Adenylate kinase, from Pentapetalae, is the target.

Target sequence: MAALTRLLKPSSISFLFTRSLSTTTTAAAVISDIESEHPNFSDPKSSRNFQWVFLGCPGVGKGTYASRLSNLLGVPHIATGDLVREELSSSGPLSHQLAEIVNQGKLVSDEIIFNLLSKRLEVGESKGESGFILDGFPRTIRQAEILDEVTEIDLVVNLKLREDVLVEKCLGRRICSQCGKGFNVASINAKAENGRPGMSMAPLLPPQHCASKLITRADDTEQVVKERLRVYYEKSQPVEDFYKSQGKLMEFDLPGGIPESWPKLLEALNLDDYEVKRSAVA
Starting binder sequence: MSSKESKKKLKKYLKKLEDLLINYPFEDAKEEIEDLVKELEKLLKNSDFSEEIKSLIREILVDFTLFKQYGEDEHQERVQSVIKRLRKIIQ

Predicted structure:
Amino acid sequence: MAALTRLLKPSSISFLFTRSLSTTTTAAAVISDIESEHPNFSDPKSSRNFQWVFLGCPGVGKGTYASRLSNLLGVPHIATGDLVREELSSSGPLSHQLAEIVNQGKLVSDEIIFNLLSKRLEVGESKGESGFILDGFPRTIRQAEILDEVTEIDLVVNLKLREDVLVEKCLGRRICSQCGKGFNVASINAKAENGRPGMSMAPLLPPQHCASKLITRADDTEQVVKERLRVYYEKSQPVEDFYKSQGKLMEFDLPGGIPESWPKLLEALNLDDYEVKRSAVA
Amino acid sequence: MSSKESKKKLKKYLKKLEDLLINYPFEDAKEEIEDLVKELEKLLKNSDFSEEIKSLIREILVDFTLFKQYGEDEHQERVQSVIKRLRKIIQ
């Protein structure tokens, strides 16, 4: 009843080939709602939808921030890879079709990923979920346009990190040859330069039983890392521009590791008061 | 194919796949990796493995498919982790 929040636009299937006329969010409206709602931010049910997308290049820690916000806001963190894996394991309606695609080594079409997402949002709506944080979708302009036909995105958070720090983090990656678990030996102490503030990030060191068994993947080289970043930015730019033109894109430059960045991210999202109130209720 | 022969093939393919994914640049080993993934697909279809083993083979196929599709490190890392876990179960 009053607890149910609509996650899917009405008649989303019939609107796949037509533009939605039910709701329109402008850049100014999204920004104004965030800024003007600071005093009322403590009551998410009455004043704010949390239907968010997270963007960020590989290595930025996007999933960690998305998961933390998911817990803080009480909305699911939806990652498209998880949707594919869950559908295959659950014998859902697309499971047979998806299994054939995967077993034949074919790519998973946008239509299948869209159907999995729509199913997830429909199930969430029936369970009274009040929003979501999407991770890993959209990755292309076509996917962004399709997403707009299915649901109303309120904010797209684009997490950014200095490229030199990103490269150093990727070069610090290690894998335990025995258990396969990942670690990172890079101890980041980047100096301020070119108007960019300095930053520090602690390593993620292995336990003793893994320490002597660390190996480095052949792909964790500066050349491969920079090429993967170049490809990411080439593909992500149209998606970023799409949301920027709608006034929904928030760029956030990570000032450091999670302890340094988390409070500043909350402040930028006008959620610093929200965290205080949620902790008091707990 | 007998269960013993299928398990022996699975062990061989997983060992080689892990070596290729870790010790060679992906672009240099891509075709050989794809050939091994196709052999895993055949084993999944034509074998009498337990559901636990079949599920892990499916995870490898899914995460490799997502890695090919999106080029993201997380999917490559997940493939490597699942391979290690599956090798432990079948040894």
């Amino acid at each position: 009843m009053a607890a149910l929040t609509r996650l899917l636009k009405p008649s989303s299937i019939s609107f796949l080939f037509t533009r939605s006329l039910s709701t329109t969010t402008t850049a100014a409206a999204v920004i104004s709602d965030i800024e003007s709602e600071h005093p009322n931010f403590s009551d998410p049910k009455s004043s704010r939808n949390f239907q968010w997308v997270f963007l960020g290049c590989p290595g930025v820690g996007k999933g960690t921030y998305a998961s933390r916000l998911s817990n803080l806001l009480g909305v699911p963190h939806i990652a498209t890879g998880d949707l594919v894996r869950e559908e295959l394991s659950s014998s859902g309606p697309l499971s047979h079709q998806l299994a054939e695609i995967v077993n034949q080594g074919k790519l998973v079409s946008d239509e299948i990923i869209f159907n999995l997402l729509s199913k997830r949002l429909e199930v969430g709506e029936s369970k009274g979920e009040s929003g979501f944080i999407l991770d890993g979708f959209p990755r292309t302009i076509r996917q962004a346009e399709i997403l707009d036909e299915v649901t109303e995105i309120d904010l797209v958070v684009n997490l950014k990190l200095r490229e030199d720090v990103l490269v150093e983090k990727c070069l610090g990656r290690r894998i335990c040859s025995q258990c396969g678990k990942g670690f990172n030996v890079a101890s980041i102490n980047a100096k301020a330069e070119n108007g960019r503030p300095g930053m520090s990030m602690a390593p993620l060191l292995p336990p003793q039983h893994c320490a002597s068994k660390l190996i480095t993947r052949a792909d964790d080289t500066e050349q491969v890392v920079k090429e993967r970043l170049r490809v990411y930015y080439e593909k992500s730019q149209p998606v970023e521009d799409f949301y920027k033109s709608q006034g929904k894109l928030m760029e956030f430059d990570l000032p450091g590791g999670i302890p340094e960045s988390w409070p500043k991210l909350l402040e930028a999202l006008n959620l610093d008061d929200y965290e205080v109130k949620r902790s008091a209720v707990a | 194919m007998s269960s013993k022969e299928s398990k022996k093939k699975l062990k061989k393919y997983l060992k080689k796949l892990e070596d290729l994914l870790i010790n060679y640049p992906f672009e240099d080993a891509k075709e050989e990796i794809e050939d091994l993934v196709k052999e895993l697909e055949k084993l999944l279809k034509n074998s009498d493995f337990s559901e636990e083993i079949k599920s892990l083979i499916r995870e490898i196929l899914v995460d490799f498919t997502l890695f090919k599709q999106y080029g993201e490190d997380e999917h490559q890392e997940r493939v490597q982790s699942v391979i290690k876990r599956l090798r432990k179960i079948i040894q």

None of the structures or binding effects described here has been measured; all of them are computed.

What happens to the starting design with four swaps at once: F to H at position 26 and L to F at position 44, both in helix 2, plus Q to R at position 69 and Y to K at position 70, both in helix 3?

Prediction: This mutant is predicted to bind far more weakly, so the starting design stays the running best. There, binder F26 makes a backbone H-bond to target D219, Q69 packs on target L107 and V108 and H-bonds to the backbone of V108, and Y70 packs on target R139. L44 has no steady contact. The mutant's model settles on no trustworthy placement, so its new contacts can't be read. One possible reason is that K70 brings positive charge to a spot beside positive R139.

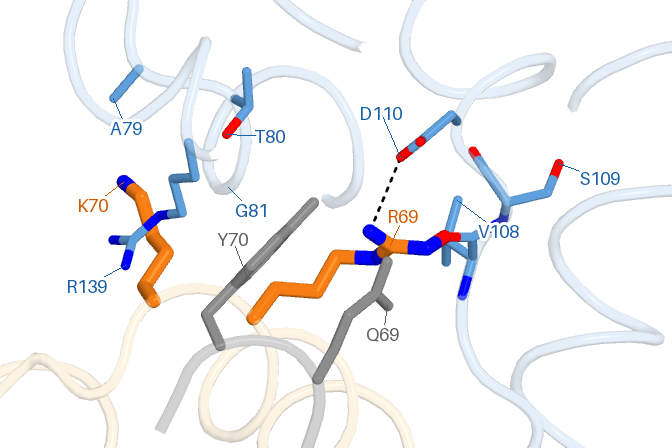
Q to R at position 69 and Y to K at position 70, with the old side chains gray, the new ones orange and the target's residues, among them V108 and R139, blue. Throughout, dashed lines are the polar contacts of just the one model drawn; a bond that most other predictions lack is treated as absent in the text.

What if L becomes K at position 36 in helix 2, while H becomes Y at position 75 and Q becomes Y at position 80, both in helix 4?

Prediction: Predicted binding is stronger, and this mutant becomes the running best. Binder H75 only grazes target R85 and R139, whereas Y75 H-bonds to R139. Q80 brushes target I175 and R217, whereas Y80 packs on I175 and G180. Position 36 has no steady contact either way, and the unchanged D73 gains a salt bridge with target R217. A likely contribution is the larger, aromatic surface that Y80 offers to nonpolar I175.

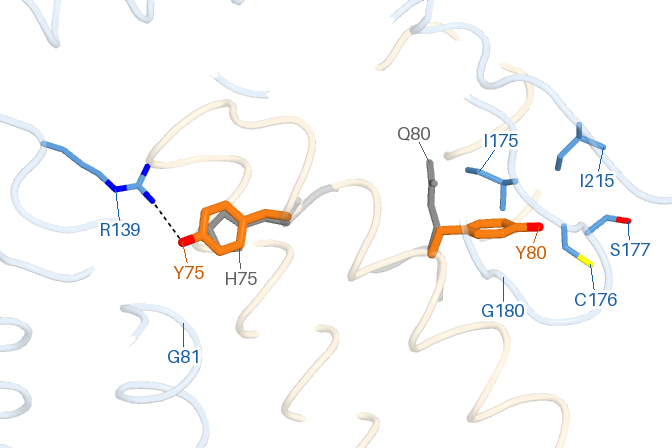
H to Y at position 75 and Q to Y at position 80, near target R139, I175 and G180.

How does the running best respond to E to Q at position 34 in helix 2, L to K at position 61 in helix 3, and E to D at position 77 with S to F at position 81 in helix 4?

Prediction: The combination is computed to be favorable, and it is carried forward. Binder L61 packs on target V102; K61 instead H-bonds to target N103. The salt bridge from position 77 moves from target R173 to R217. S81 scarcely meets target G180, but F81 packs on G180 and K181, plausibly because it is much larger. Q34 lightly touches target Q104 and G105, and Q76 now packs on R217. In exchange, P25 loses its packing on A218 and D73 its salt bridge with R217.

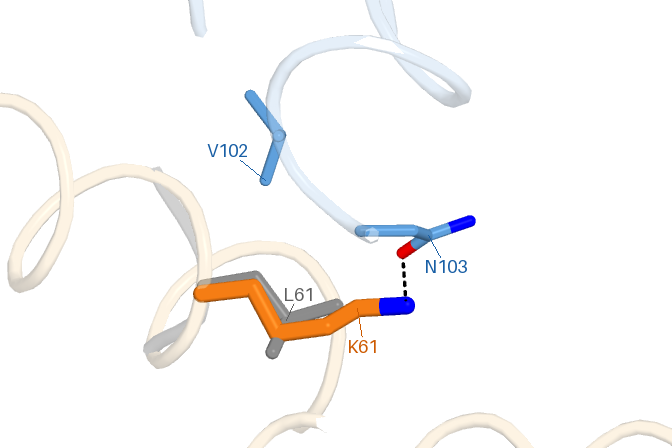
L to K at position 61, beside target V102 and N103.

Can helix 2 take E to D at position 41, helix 3 take E to L at position 59, and the loop before helix 4 take E to R at position 72?

Prediction: No gain here: the mutant is predicted to bind more weakly, and the running best is unchanged. Binder E41 H-bonds to and packs on target N103, while D41 only skims it. E72 forms a salt bridge with target R139; R72 pairs with target D135 instead. Position 59 touches nothing steadily before or after. Elsewhere, P25 and L66 gain packing, but V62, F67 and Q76 each lose a contact. One inference is that a positive side chain at 72 no longer complements positive R139.

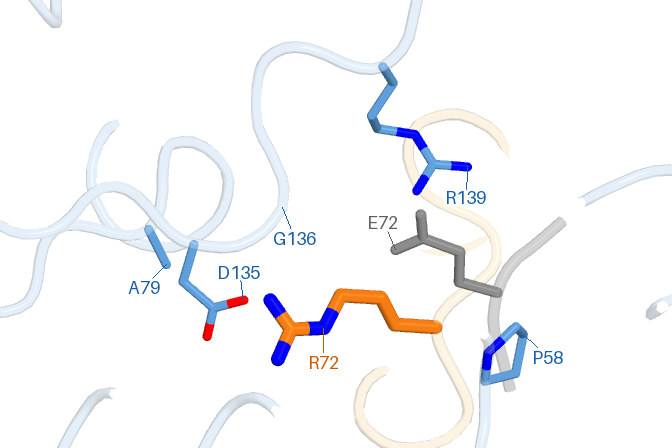
E to R at position 72, with target D135 and R139 nearby.

What follows from E to D at position 41 in helix 2, K to R at position 68 in helix 3, E to I at position 72 in the loop, and R to V at position 78 in helix 4?

Prediction: Binding is again predicted to be weaker, so the running best holds. This time binder D41 keeps both the H-bond and the packing on target N103. R68 grazes target G105 just as K68 does. I72 packs on target R139 but, being uncharged, can't keep E72's salt bridge, which may matter. R78 packs on target R85 despite their like charges; V78 has no steady contact. D73 gains a salt bridge with R217, but Q76 loses its H-bonds to D219 and R228.

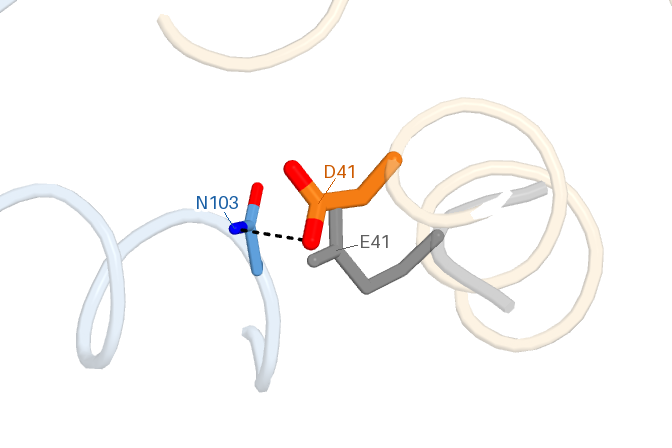
E to D at position 41, next to target N103.

What do Q to F at position 34 and K to R at position 38, both in helix 2, do alongside R to W at position 58 in helix 3?

Prediction: Very little: predicted binding is about the same, and the running best stays in place. Binder F34 packs on target Q104 and G105, which Q34 only brushes, and W58 packs on target A99, V102 and N103, where R58 barely meets L88. Against that, K38's packing on Q104 vanishes with R38, and the unchanged E41 loses its H-bond and packing on N103. The new aromatic surface may simply be offset by these losses.

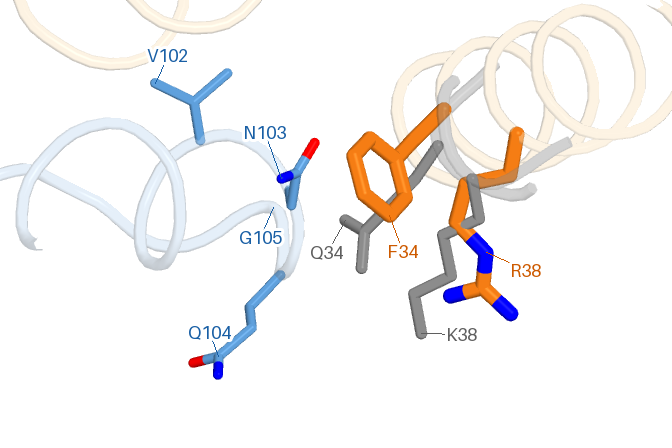
Q to F at position 34 and K to R at position 38, around target N103, Q104 and G105.

Does helix 4 accept Q to R at position 76, Y to F at position 80 and I to V at position 83?

Prediction: This trio is computed to be unfavorable, and the running best is kept. Binder Q76 H-bonds to target R217, D219 and R228. R76 gains a salt bridge with D219 but sits close to R173, R217 and R228, all positive like itself, which is a plausible penalty. F80 packs on target I175 and G180 just as Y80 does, and position 83 has no steady contact in either form. V62, F67 and R78 also lose some packing.

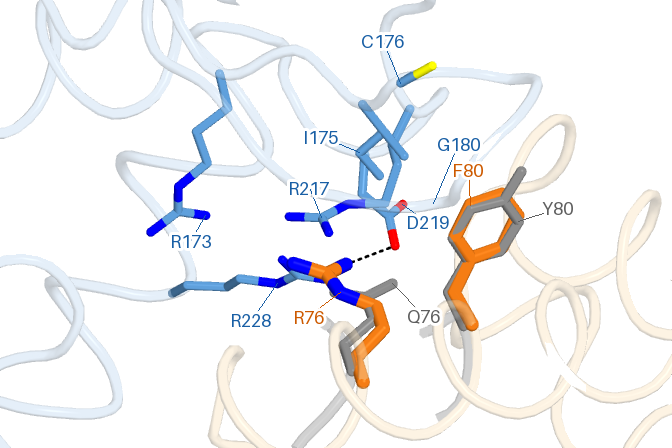
Q to R at position 76 and Y to F at position 80, among target I175, R217, D219 and R228.

What if F becomes E at position 26 in helix 2, F becomes Q at position 67 in helix 3, and D becomes W at position 73 in helix 4?

Prediction: The mutant is predicted to bind far more weakly, leaving the running best as it was. Binder E26 keeps the backbone H-bond to target D219 and gains a salt bridge with R228, though it also lies near D219's like charge. Q67 loses F67's packing on R228. W73 gives up D73's salt bridges with target R173 and R228 but packs on both, and on P58, C170 and V225. With gains and losses this mixed, the contacts don't explain so large a drop.

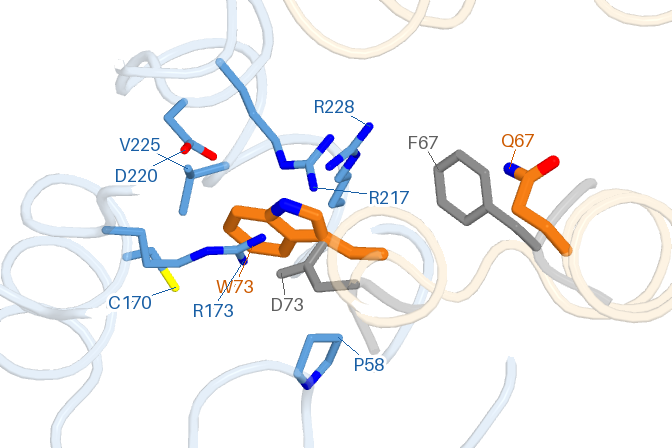
F to Q at position 67 and D to W at position 73, near target P58, R173, V225 and R228.

How does the running best fare with P to I at position 25 in the loop, F to Y at position 26 and E to N at position 41 in helix 2, and D to S at position 73 in helix 4?

Prediction: Predicted binding hardly moves, and the running best remains. Binder I25 packs on target A218 and V224, where P25 only grazes A218 and D219. Position 26 keeps its backbone H-bond to D219. N41 still packs on target N103 but loses the H-bond. S73 replaces two salt bridges with one H-bond to target R173; a small polar group may recover part of what the charge provided.

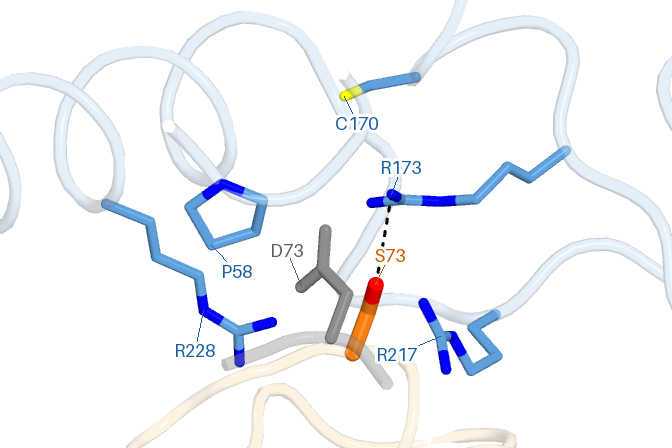
D to S at position 73, beside target R173 and R228.

What comes of V to W at position 62 and L to Q at position 66 in helix 3, with D to Y at position 73 and F to L at position 81 in helix 4?

Prediction: The result is roughly even, so nothing is carried forward. Binder W62 keeps V62's packing on target V84, R85 and L88 and adds V102, as its larger size might allow. Y73 loses D73's salt bridges but packs on target P58, C170, R173 and R228. L81 keeps G180 but not K181, and Q66 makes only slight contact with R139. E59 gains a salt bridge with R85, while K61 loses its H-bond to N103 and Q69 its contacts with V108.

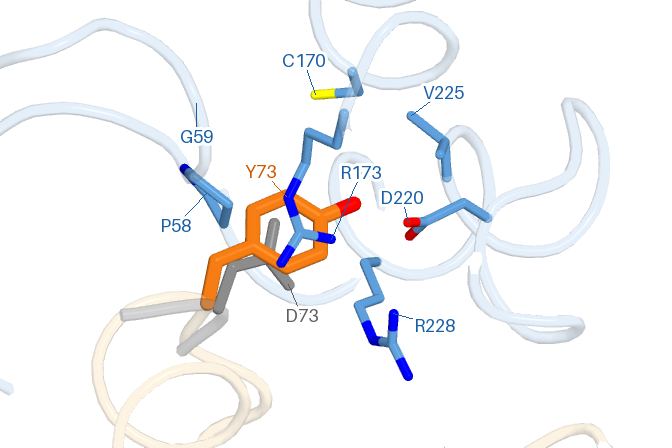
D to Y at position 73, near target P58, C170, R173 and R228.

What happens with F to L at position 26 and E to D at position 41 in helix 2, plus E to R at position 59 and V to I at position 62 in helix 3?

Prediction: The mutant is predicted to bind more weakly, and the running best survives. Binder L26 keeps the backbone H-bond to target D219, and position 59 still has no steady contact. D41 only skims target N103, and I62 packs on R85 and L88 but no longer on V84. Y70 gains an H-bond to target T80, while F67, Q76 and R78 lose contacts. Nothing here isolates a cause.

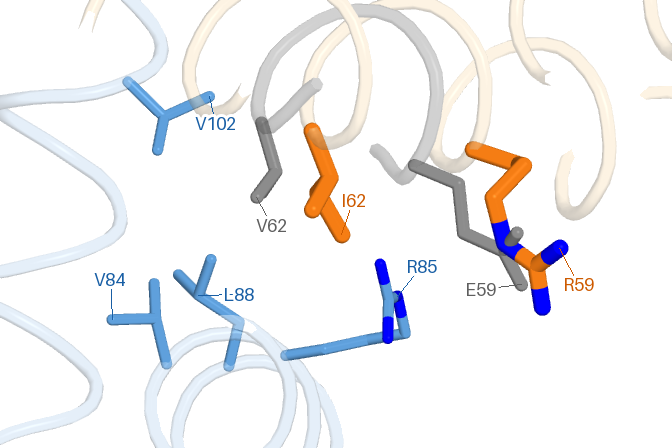
E to R at position 59 and V to I at position 62, with target V84, R85, L88 and V102.

And V to T at position 62, D to E at position 63 and T to V at position 65, all in helix 3?

Prediction: Predicted binding is stronger, and this mutant becomes the running best. Binder T62 packs only on target L88, less than V62 does. E63 preserves D63's salt bridge with target R85. V65 packs on V102, as T65 does, and adds G105; its fully nonpolar side chain plausibly suits V102 better. Elsewhere, P25 packs on A218 and V224, and Q34 H-bonds to the backbone of Q104, while F67 and Q76 lose contacts with R228.

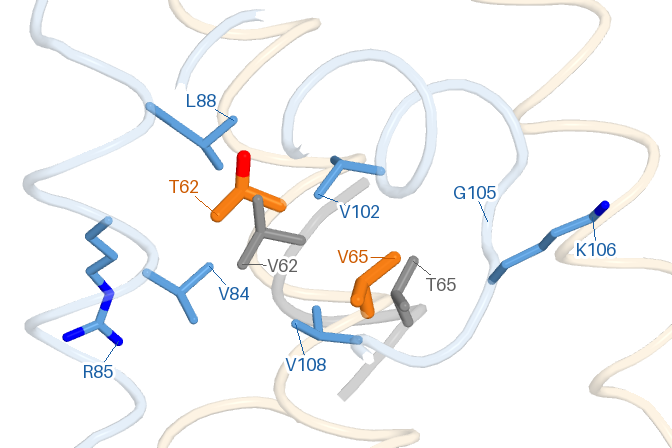
V to T at position 62 and T to V at position 65, around target L88, V102 and G105.

Would V to I at position 37 in helix 2, with D to R at position 73 and Y to K at position 80 in helix 4, add anything?

Prediction: The set is computed to be unfavorable, and the running best stands. Binder R73 swaps D73's salt bridges with target R173 and R228 for one with D220, and lies close to positive R173 and R217. K80 packs on I175 and R217 but shares R217's charge. This crowding of like charges is a reasonable suspect. I37 loses V37's light touches, and Q34 loses its H-bond to Q104's backbone.

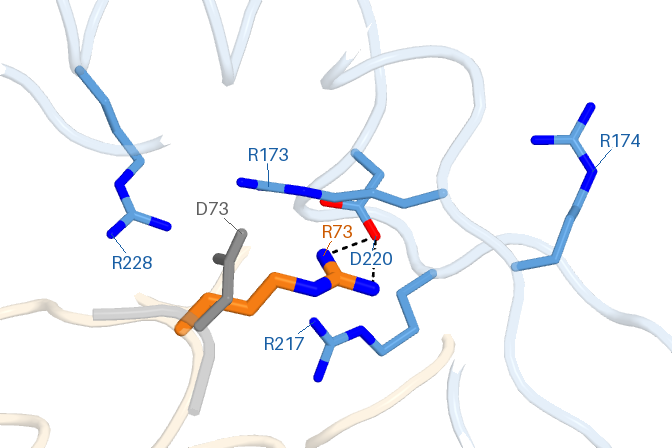
D to R at position 73, among target R173, R217, D220 and R228.

What do P to K at position 25 in the loop, F to Y at position 26 in helix 2 and F to Y at position 67 in helix 3 do?

Prediction: Predicted binding is about the same, so the running best is not replaced. Binder K25 loses P25's packing on target A218 and V224 and barely meets V231. Y26 trades the backbone H-bond to D219 for a side-chain H-bond to the backbone of G105, and packs on L107. Y67, like F67, makes only slight contact. I22 loses its contacts with I215, R217 and A218, while V37 gains packing on N103, Q104 and G105. One set of contacts seems to stand in for another.

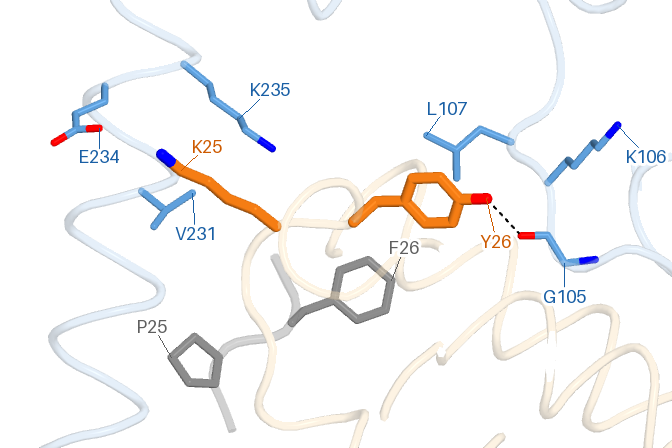
P to K at position 25 and F to Y at position 26, near target G105, L107 and V231, with the old binder laid onto the new pose.

The overall best is therefore the mutant that brought in T62, E63 and V65, and it is predicted to bind far more tightly than the starting design.

Final binder sequence: MSSKESKKKLKKYLKKLEDLLINYPFEDAKEEIQDKVKELEKLLKNSDFSEEIKSLIREIKTEFVLFKQYGEDEYQDRVYFVIKRLRKIIQ

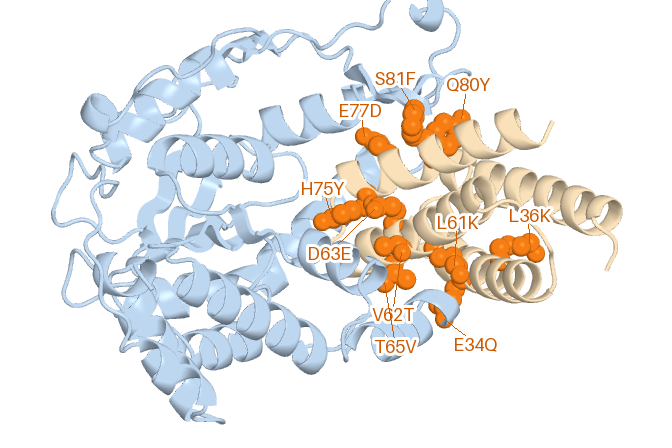
The whole final complex, with the target pale blue, the binder pale orange and the side chains that differ from the start shown as orange spheres.

What does this target want from a binder? Swaps always come in groups, so these lessons are what the predictions favor, not proof about single residues. In helix 4, they favor a broad aromatic at 80 against target I175 and G180, a bulky nonpolar residue at 81 against G180, an acid at 77 for R217 and a neutral, polar Q at 76. D73 pairs with R173 and R228, yet S and Y appear there in mutants that hold level, so the acid is not clearly essential.

In helix 3, they favor K61 for N103, an acid at 63 for R85, V65 against V102 and G105, and Q69 and Y70 left as they are. In helix 2, E41 serves N103; D appears there only in weaker-predicted mutants, though never alone. An acid is also the safer choice at 72. Position 25 looks tolerant.

Above all, the predictions advise against adding positive charge at 70, 72, 73, 76 or 80, close to the target's own R139, R173, R217 and R228.